# Substitutions in an antibody Fv against acylphosphatase

The target was acylphosphatase from Lactobacillaceae.

Target sequence: MQSINLKVTGTVQGVGFRFSTLQLARKFNLTGFVANESDGSVYIEAQGAEADLEQFATAIKHSPSPFARINQVTINQQPNQPFTNFDIR

Starting Fv, numbered sequentially along each chain: VH: EVQLQESGPGLVQPSQSLSITCTVSGFSLTSFDVHWVRQSPGKGLEWLGVISLLSFGNYNAAFISRLSISKDNSKSQVFFKMNSLQTNDTAIYFCVRYDLGSQEFDYWGQGTLVTVSA VL: DVLMTQTPLSLPVSLGDQASISCRSSQTLQNVFGKNRLEWYLQKPGQSPKLLIYKASNRASGVPDRFSGSGSGTDFTLKISRVEAADLGVYYCFQDMSQPDTFGGGTKLEIK

Structure prediction before any mutation:
Amino acid sequence: MQSINLKVTGTVQGVGFRFSTLQLARKFNLTGFVANESDGSVYIEAQGAEADLEQFATAIKHSPSPFARINQVTINQQPNQPFTNFDIR
Amino acid sequence: EVQLQESGPGLVQPSQSLSITCTVSGFSLTSFDVHWVRQSPGKGLEWLGVISLLSFGNYNAAFISRLSISKDNSKSQVFFKMNSLQTNDTAIYFCVRYDLGSQEFDYWGQGTLVTVSA
Amino acid sequence: DVLMTQTPLSLPVSLGDQASISCRSSQTLQNVFGKNRLEWYLQKPGQSPKLLIYKASNRASGVPDRFSGSGSGTDFTLKISRVEAADLGVYYCFQDMSQPDTFGGGTKLEIK
């Protein structure tokens, strides 16, 4: 069980990105959340098995939304969190 | 048996559009991403873009203005369209399966040669 | 874009020789899980590329153990301990750490 955070830059707000991220997180059995940030980025925390997190990160980079354009994905490890589901915030 | 097979026009005139259909078998397009890669003498192998298992595309920025990738899951077909071809777009075009689990390009189509010439 | 530089561009060998191919990336290919996002492909004449090595050092299914990959971060090496005729073709390194995905320029392994 590992926990990561992702900061995603590009054309990522207002384009269905958070909803698509939720769909991906559920597909890979992850808990956490996705949120818009004031700087125009999307911030994600995701928690689960390492293999599932690797697949999720790749799917994010391959764009989960038809109108999103990903410039950069920055990923860091973090301590496990008491997440029970995956939410849009 | 996993297979991908590209079907394209062979010859295209400058400024025209290219359409290639990738027909897949032995797997579901809802379970794997499909990527497009081309190979040319001038640029070697170039990654062009992907259509994800969720049916969303992402494209190399160098091609974003003229490339679209779509698919029909029920027909097991991926559609590649690129506009405004020039002679330097002459290449072999491949569709390639990507396995998110193993994180690799595990099966490649045979490739289809597209020649851009007047 | 991540630049992938392969050396040499051409590698003439005799059958049975050891061969060594270098790939250097302009940015680290190591992800947060410590995995190097580097692959090696072989393209034989008239064929599509075929995966040999993934995550820098793991052999793909069916790949003989005379192929080995090593390296980390920005410097990677593919070695073939005893070259056979079936090993001839063009070798490419590939990264998917950062988009766009990019390939090296290729190394042609050929008989002297």
């Amino acid at each position: 069980m590992q926990s990561i955070n992702l900061k995603v830059t590009g054309t990522v707000q207002g384009v269905g990105f958070r909803f698509s991220t939720l769909q991906l997180a559920r597909k890979f059995n992850l808990t956490g959340f996705v949120a818009n940030e004031s700087d125009g980025s999307v911030y994600i925390e995701a928690q689960g098995a390492e293999a599932d997190l690797e697949q999720f990160a790749t799917a994010i980079k391959h764009s989960p939304s038809p109108f999103a354009r990903i410039n950069q994905v920055t990923i860091n490890q973090q301590p496990n969190q008491p997440f029970t589901n995956f939410d849009i915030r | 048996e996993v297979q991908l097979q590209e079907s394209g026009p062979g010859l295209v005139q400058p400024s025209q559009s290219l359409s290639i259909t990738c027909t897949v078998s032995g797997f579901s397009l809802t379970s794997f991403d499909v990527h497009w890669v081309r190979q040319s003498p001038g640029k070697g192998l170039e990654w062009l873009g992907v259509i994800s298992l969720l049916s969303f595309g992402n494209y190399n920025a160098a091609f974003i203005s003229r490339l679209s990738i779509s698919k029909d899951n029920s027909k097991s077909q991926v559609f590649f369209k690129m506009n405004s071809l020039q002679t330097n777009d002459t290449a072999i075009y491949f569709c390639v399966r990507y396995d998110l689990g193993s994180q690799e390009f595990d099966y490649w189509g045979q490739g289809t040669l597209v020649t851009v010439s007047a | 874009d991540v630049l992938m530089t392969q050396t040499p561009l051409s590698l003439p060998v005799s059958l049975g020789d050891q061969a060594s191919i270098s790939c250097r990336s302009s940015q680290t290919l190591q992800n947060v899980f410590g995995k190097n996002r580097l692959e090696w492909y072989l393209q034989k004449p008239g064929q599509s590329p075929k995966l040999l090595i993934y995550k820098a050092s793991n052999r793909a299914s069916g790949v003989p153990d005379r192929f080995s990959g090593s390296g980390s971060g920005t410097d990677f090496t593919l070695k073939i301990s005893r070259v056979e005729a079936a090993d001839l073709g063009v070798y490419y390194c590939f990264q998917d750490m950062s988009q766009p995905d990019t390939f090296g320029g290729g190394t042609k392994l050929e008989i002297k």

All structures and outcomes described here are unverified predictions from a structural model, not measurements.

## Step 1: VH Tyr98 to Phe, VL Met97 to Glu

The variant with VH Tyr98 to Phe and VL Met97 to Glu was predicted to bind more tightly than the starting design, and became the running best. In CDR-H3, Phe98 lay against target Thr58 and His62 as tyrosine had, suggesting the hydroxyl was dispensable. In CDR-L3, Glu97 kept the backbone hydrogen bond to target Lys61 and added a salt bridge with it. That charge pairing may have helped, but neither substitution was tested alone.

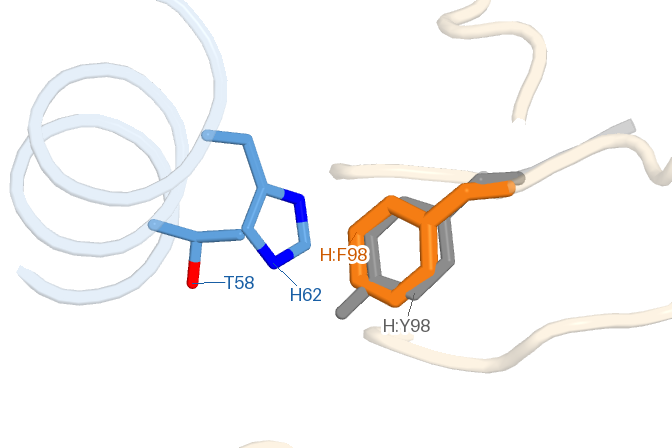
VH Tyr98 to Phe beside target Thr58 and His62, with the old side chain gray, the new one orange and target residues blue. These views use one predicted model apiece and draw its polar contacts as dashes; some don't hold up in repeat predictions, and the text doesn't count them.

## Step 2: VL Phe33 to Val, VL Lys35 to Asn

I'd call VL Phe33 to Val with Lys35 to Asn a heavy loser for predicted binding. In CDR-L1, Phe33 had covered target Gln2, Ile4, Glu50, Leu53 and Glu54, whereas valine reached only the glutamates. Asn35 traded a salt bridge with target Glu50 for a hydrogen bond to Glu54. Lost hydrophobic cover and lost charge could both have contributed.

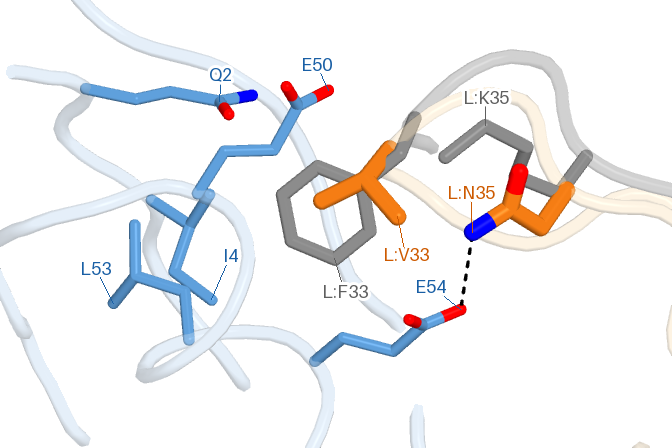
VL Phe33 to Val and Lys35 to Asn, with target Gln2, Ile4, Glu50, Leu53 and Glu54.

## Step 3: VH Leu54 to Asp, VH Tyr59 to Leu

With VH Leu54 to Asp and Tyr59 to Leu in place, modelled binding stayed about the same, and neither was kept. CDR-H2 position 54 exchanged packing against target Leu24 for a salt bridge with Lys27, possibly an even trade. Either side chain at VH 59 only grazed target Arg69.

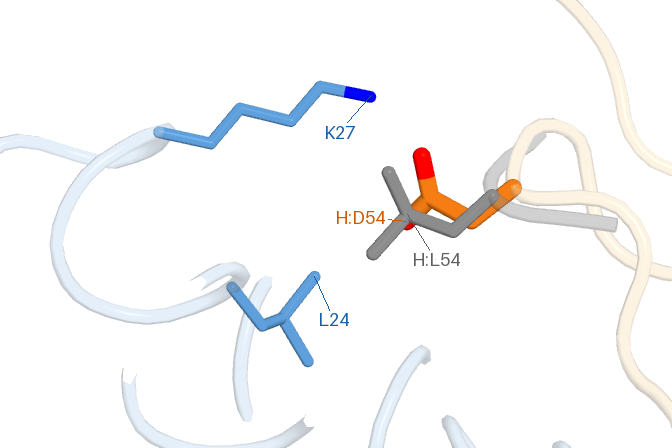
VH Leu54 to Asp, with target Leu24 and Lys27.

## Step 4: VH Gly57 to Gln, VH Gln103 to Arg

The variant with VH Gly57 to Gln and Gln103 to Arg was predicted to bind far less tightly than the running best. Arg103 in CDR-H3 gained a salt bridge with target Glu54 but gave up the hydrogen bond to Thr58. Gln57 in CDR-H2 merely brushed the target's Pro64–Pro66 loop. The lost bond or added bulk may have outweighed the new charge pair.

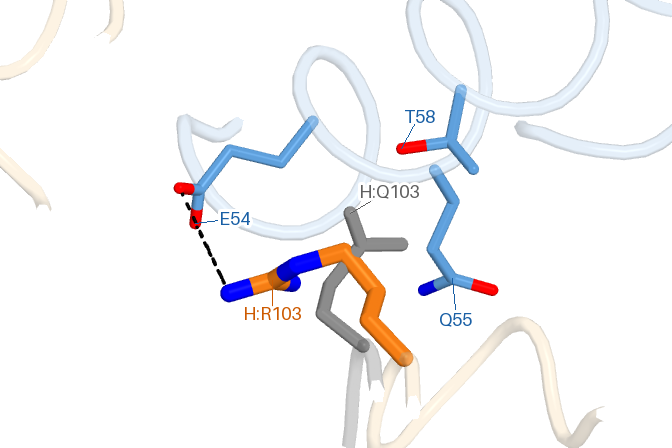
VH Gln103 to Arg, with target Glu54, Gln55 and Thr58.

## Step 5: VH Asn58 to Phe

I'd call VH Asn58 to Phe a loser for predicted binding. This CDR-H2 asparagine had hydrogen-bonded to the backbone of target Lys61. Phenylalanine rested on target His62 and Ser63 instead, but its ring cannot make that bond, so the position probably needs a polar group.

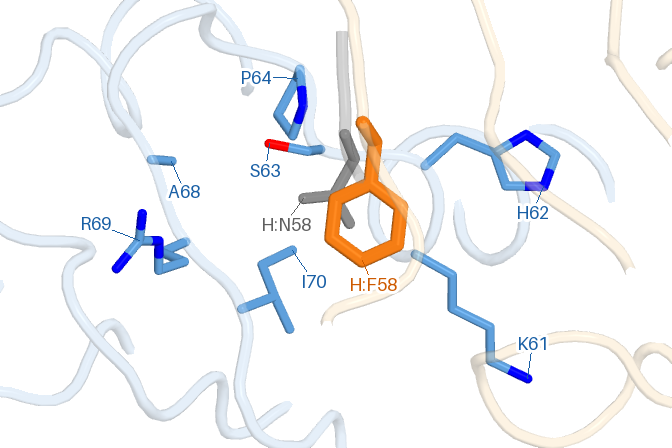
VH Asn58 to Phe, with target Lys61, His62 and Ser63.

## Step 6: VH Phe56 to Gly

With VH Phe56 to Gly in place, modelled binding improved, and this became the running best. The CDR-H2 ring had lain along target Ser63 to Pro66, which glycine hardly touched. Its neighbours gained, however: VH Ser52 met target His62 and hydrogen-bonded to the Ser63 backbone, while VH Leu54 reached Pro64. Removing the ring probably let the loop settle more favorably.

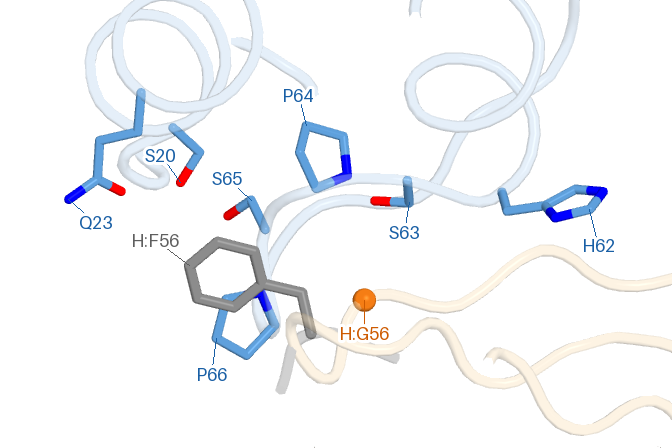
VH Phe56 to Gly, with target His62 through Pro66.

## Step 7: VH Gly56 to Lys, VH Phe98 to Ile

The variant with VH Gly56 to Lys and Phe98 to Ile was predicted to bind far less tightly than the running best. Lys56 returned bulk to the target's Pro64–Pro66 loop, and Ile98 failed to keep the ring's contacts with target Thr58 and His62. VH Asp33 and Ser52 also let go of His62, so the loss may reflect a weakened cluster around that histidine.

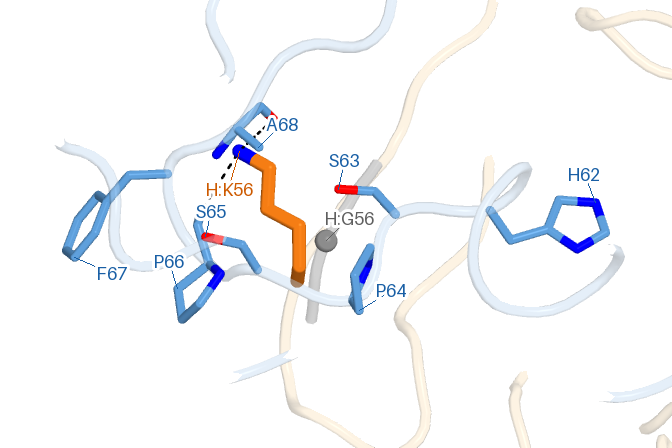
VH Gly56 to Lys, with target His62 through Ala68.

## Step 8: VH Asp33 to Gln, VH Leu54 to Trp

I'd call VH Asp33 to Gln with Leu54 to Trp neutral for predicted binding, and the running best stood. In CDR-H1, glutamine preserved aspartate's hydrogen bond to target His62, suggesting that no charge was required. Trp54 stayed on target Leu24 but left Pro64, so its larger ring brought no evident benefit.

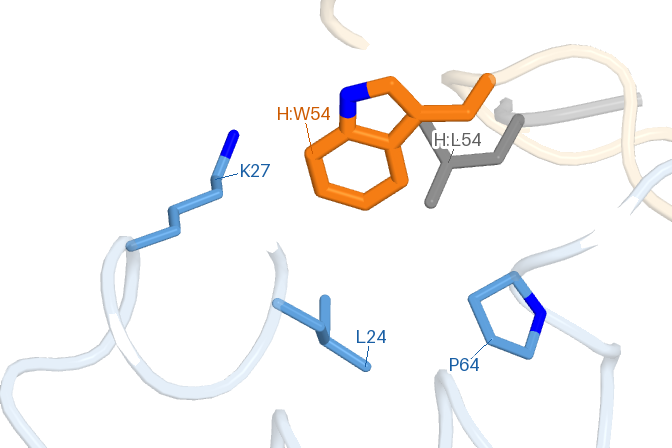
VH Leu54 to Trp, with target Leu24, Lys27 and Pro64.

## Step 9: VL Phe33 to Asp, VL Lys35 to Arg

With VL Phe33 to Asp and Lys35 to Arg in place, modelled binding fell sharply. Arginine retained lysine's salt bridges, by now with both target Glu50 and Glu54. Asp33 abandoned the ring's whole patch and only skimmed target Gln77. It was the likelier cause, since a short acid suits neither hydrophobic Ile4 and Leu53 nor the nearby glutamates.

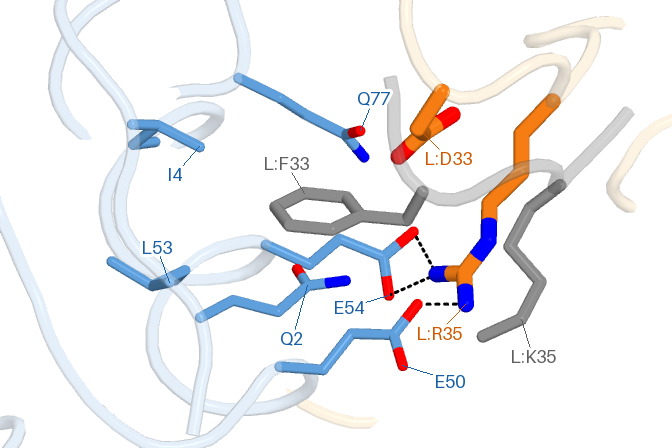
VL Phe33 to Asp and Lys35 to Arg, with target Ile4, Glu50, Leu53, Glu54 and Gln77.

## Step 10: VH Gly56 to Tyr, VH Phe105 to Leu

The variant with VH Gly56 to Tyr and Phe105 to Leu was predicted to bind less tightly than the running best. Tyr56 lay along target Pro64 to Pro66, and the VH Ser52 and Leu54 contacts gained in step 6 disappeared, again suggesting that bulk interfered. CDR-H3 position 105 made no lasting target contact either way, though an indirect effect remained possible.

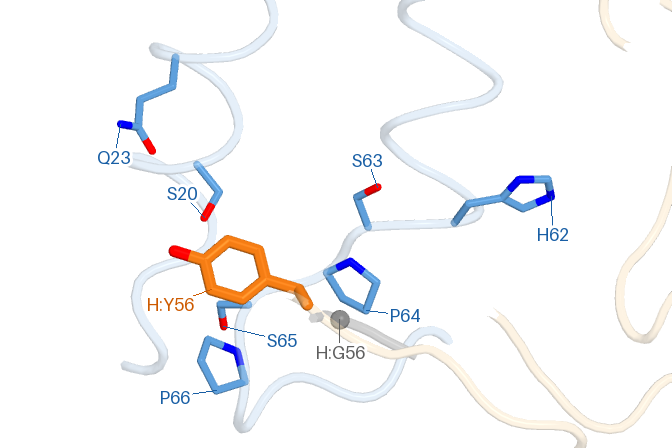
VH Gly56 to Tyr, with target His62 through Pro66.

## Step 11: VH Leu54 to Gly, VL Phe33 to Trp

I'd call VH Leu54 to Gly with VL Phe33 to Trp neutral for predicted binding, and neither was carried forward. Gly54 gave up the packing against target Leu24 and Pro64. Trp33 covered target Ile4, Glu50, Leu53 and Glu54 and hydrogen-bonded to Gln2. Another large aromatic apparently suited this patch, although opposing effects could have cancelled.

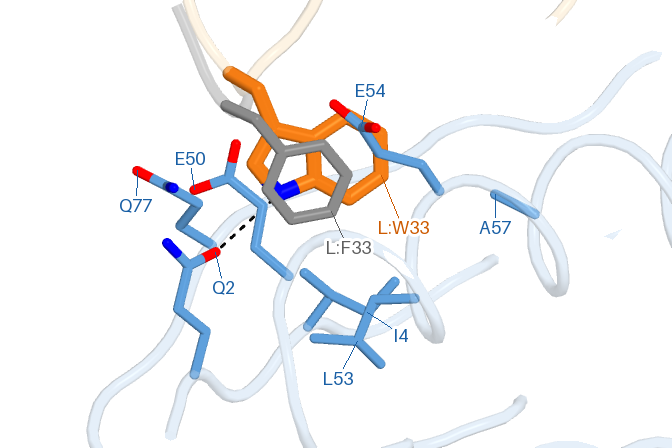
VL Phe33 to Trp, with target Gln2, Ile4, Glu50, Leu53 and Glu54.

## Step 12: VL Val32 to Tyr

With VL Val32 to Tyr in place, modelled binding was essentially unchanged, so valine stayed. It had touched target Ile75 and Asn76 and made a backbone hydrogen bond to Gln77. Tyrosine extended the CDR-L1 packing to target Ile4 and Gln77 but lost that bond, perhaps offsetting the gain.

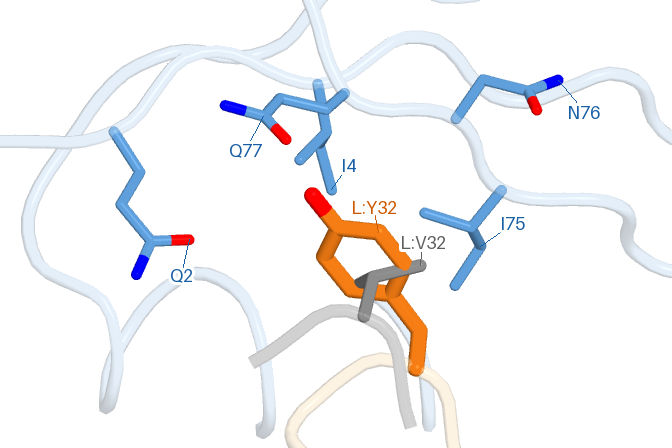
VL Val32 to Tyr, with target Ile4, Ile75, Asn76 and Gln77.

## Step 13: VH Gly57 to Ala, VL Glu97 to Phe

The variant with VH Gly57 to Ala and VL Glu97 to Phe was predicted to bind more tightly, and became the running best. Where glycine had made only glancing contacts, Ala57 formed a backbone hydrogen bond to target Arg69, and VH Asn58 switched from the target's Lys61 backbone to that of Ile70. Phe97 scarcely met Lys61, but VL Asp96 took over the backbone bond to it. The gain may have come from these rearranged bonds, though neither substitution could be credited alone.

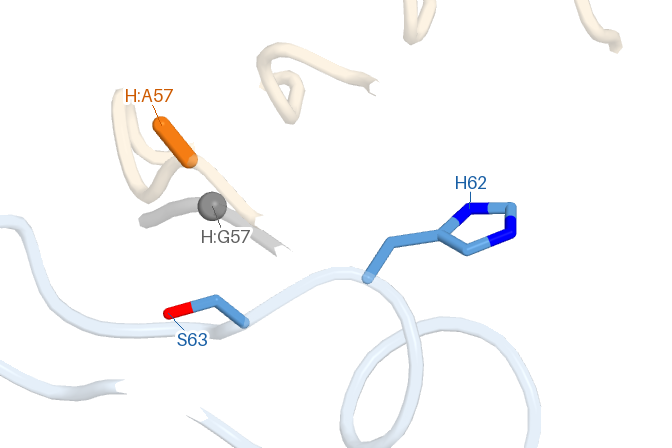
VH Gly57 to Ala, with target His62 and Ser63.

## Step 14: VH Ser52 to Arg, VH Ser55 to Tyr

I'd call VH Ser52 to Arg with Ser55 to Tyr a heavy loser for predicted binding. Arg52 kept serine's contacts with target His62 and Ser63 and added packing and a hydrogen bond at Ala59. Tyr55, like serine, only grazed target Pro66, while VH Leu54 left Pro64. The contacts did not explain so large a drop, though CDR-H2 may have been crowded.

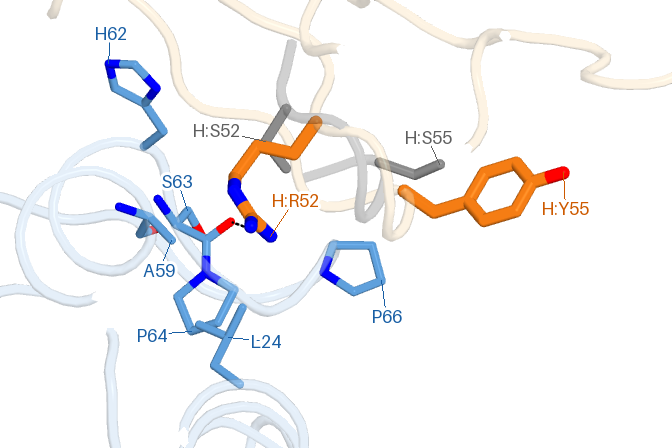
VH Ser52 to Arg and Ser55 to Tyr, with target Ala59, His62, Ser63, Pro64 and Pro66.

## Step 15: VH Ser55 to Gly, VL Gln99 to Val

With VH Ser55 to Gly and VL Gln99 to Val in place, modelled binding weakened. Gly55 remained at the fringe of target Pro66, and Val99 in CDR-L3 leaned on target Lys61 as glutamine had. These little-changed contacts offered no explanation.

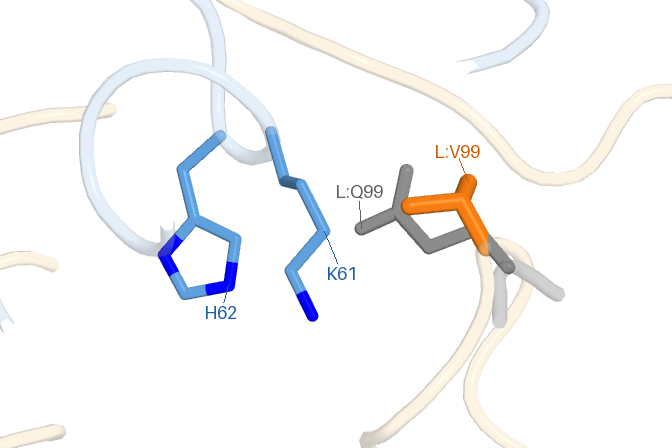
VL Gln99 to Val, with target Lys61 and His62.

## Step 16: VL Val32 to Ile, VL Phe33 to Ile

The variant with VL Val32 to Ile and Phe33 to Ile was predicted to bind less tightly than the running best. Ile32 lay along target Ile75 to Gln77 without valine's backbone hydrogen bond, and Ile33 retained only target Ile4 from the ring's patch. Since step 12 had tolerated losing that bond, the missing ring was the likelier cause.

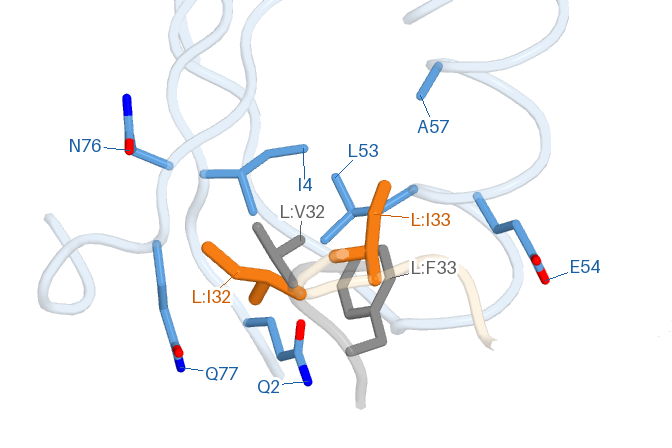
VL Val32 to Ile and Phe33 to Ile, with target Ile4, Leu53, Glu54, Asn76 and Gln77.

## Step 17: VH Gly101 to Ala, VL Lys35 to His

I'd call VH Gly101 to Ala with VL Lys35 to His neutral for predicted binding, and neither was kept. CDR-H3 position 101 stayed marginal to target Gln55. His35 replaced the salt bridges to target Glu50 and Glu54 with a hydrogen bond to Glu54, which VL Asn31 also engaged. Hydrogen bonding could apparently stand in for charge here.

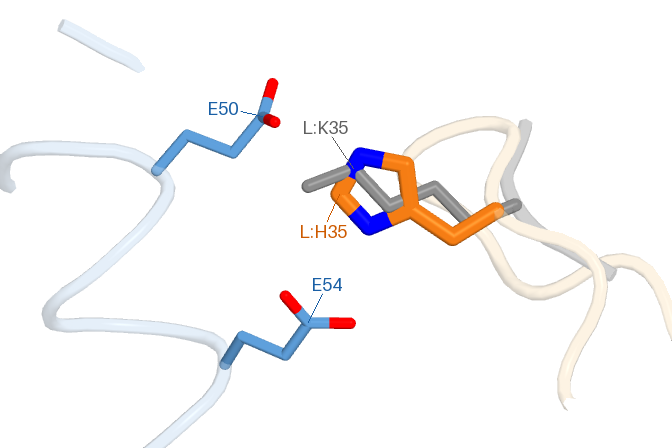
VL Lys35 to His, with target Glu50 and Glu54.

## The final design

The step 13 design was the best overall and was predicted to bind far better than the start, with a confidently modelled interface. It carried VH Phe56 to Gly, Gly57 to Ala and Tyr98 to Phe, plus VL Met97 to Phe by way of Glu.

Final sequence: VH: EVQLQESGPGLVQPSQSLSITCTVSGFSLTSFDVHWVRQSPGKGLEWLGVISLLSGANYNAAFISRLSISKDNSKSQVFFKMNSLQTNDTAIYFCVRFDLGSQEFDYWGQGTLVTVSA VL: DVLMTQTPLSLPVSLGDQASISCRSSQTLQNVFGKNRLEWYLQKPGQSPKLLIYKASNRASGVPDRFSGSGSGTDFTLKISRVEAADLGVYYCFQDFSQPDTFGGGTKLEIK

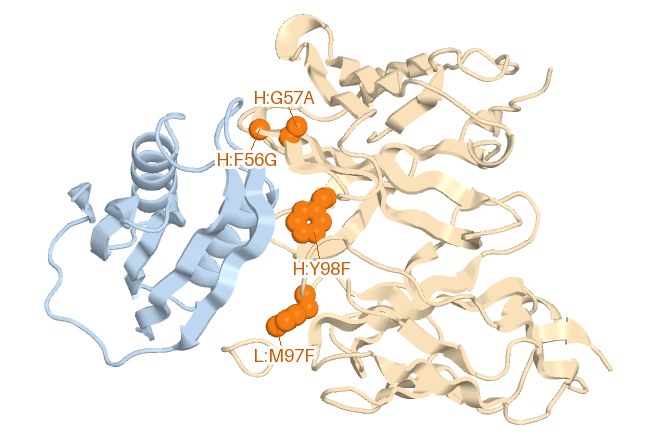
The final complex, with the target pale blue, the binder pale orange and side chains that differ from the start as orange spheres.

## What this target wants from a binder

The predictions favor an aromatic at VH 98 against target Thr58 and His62, with VH Asp33, His35, Val50 and Ser52 also gathered around the histidine. VH Leu100 and Gln103 supply packing and a hydrogen bond at Thr58. They also favor a large aromatic at VL 33 over target Ile4 and Leu53, beside a positive or hydrogen-bonding side chain at VL 35 for Glu54.

In CDR-H2, they favor small residues at VH 52, 56 and 57, and a polar VH Asn58 to bond with the target's backbone. VH 54 and VL 32 appeared more tolerant.

They disfavor bulk at VH 56, phenylalanine at VH 58, and aliphatic or acidic replacements for either aromatic anchor. Apart from VH Phe56 to Gly, VH Asn58 to Phe and VL Val32 to Tyr, these preferences were inferred from paired substitutions.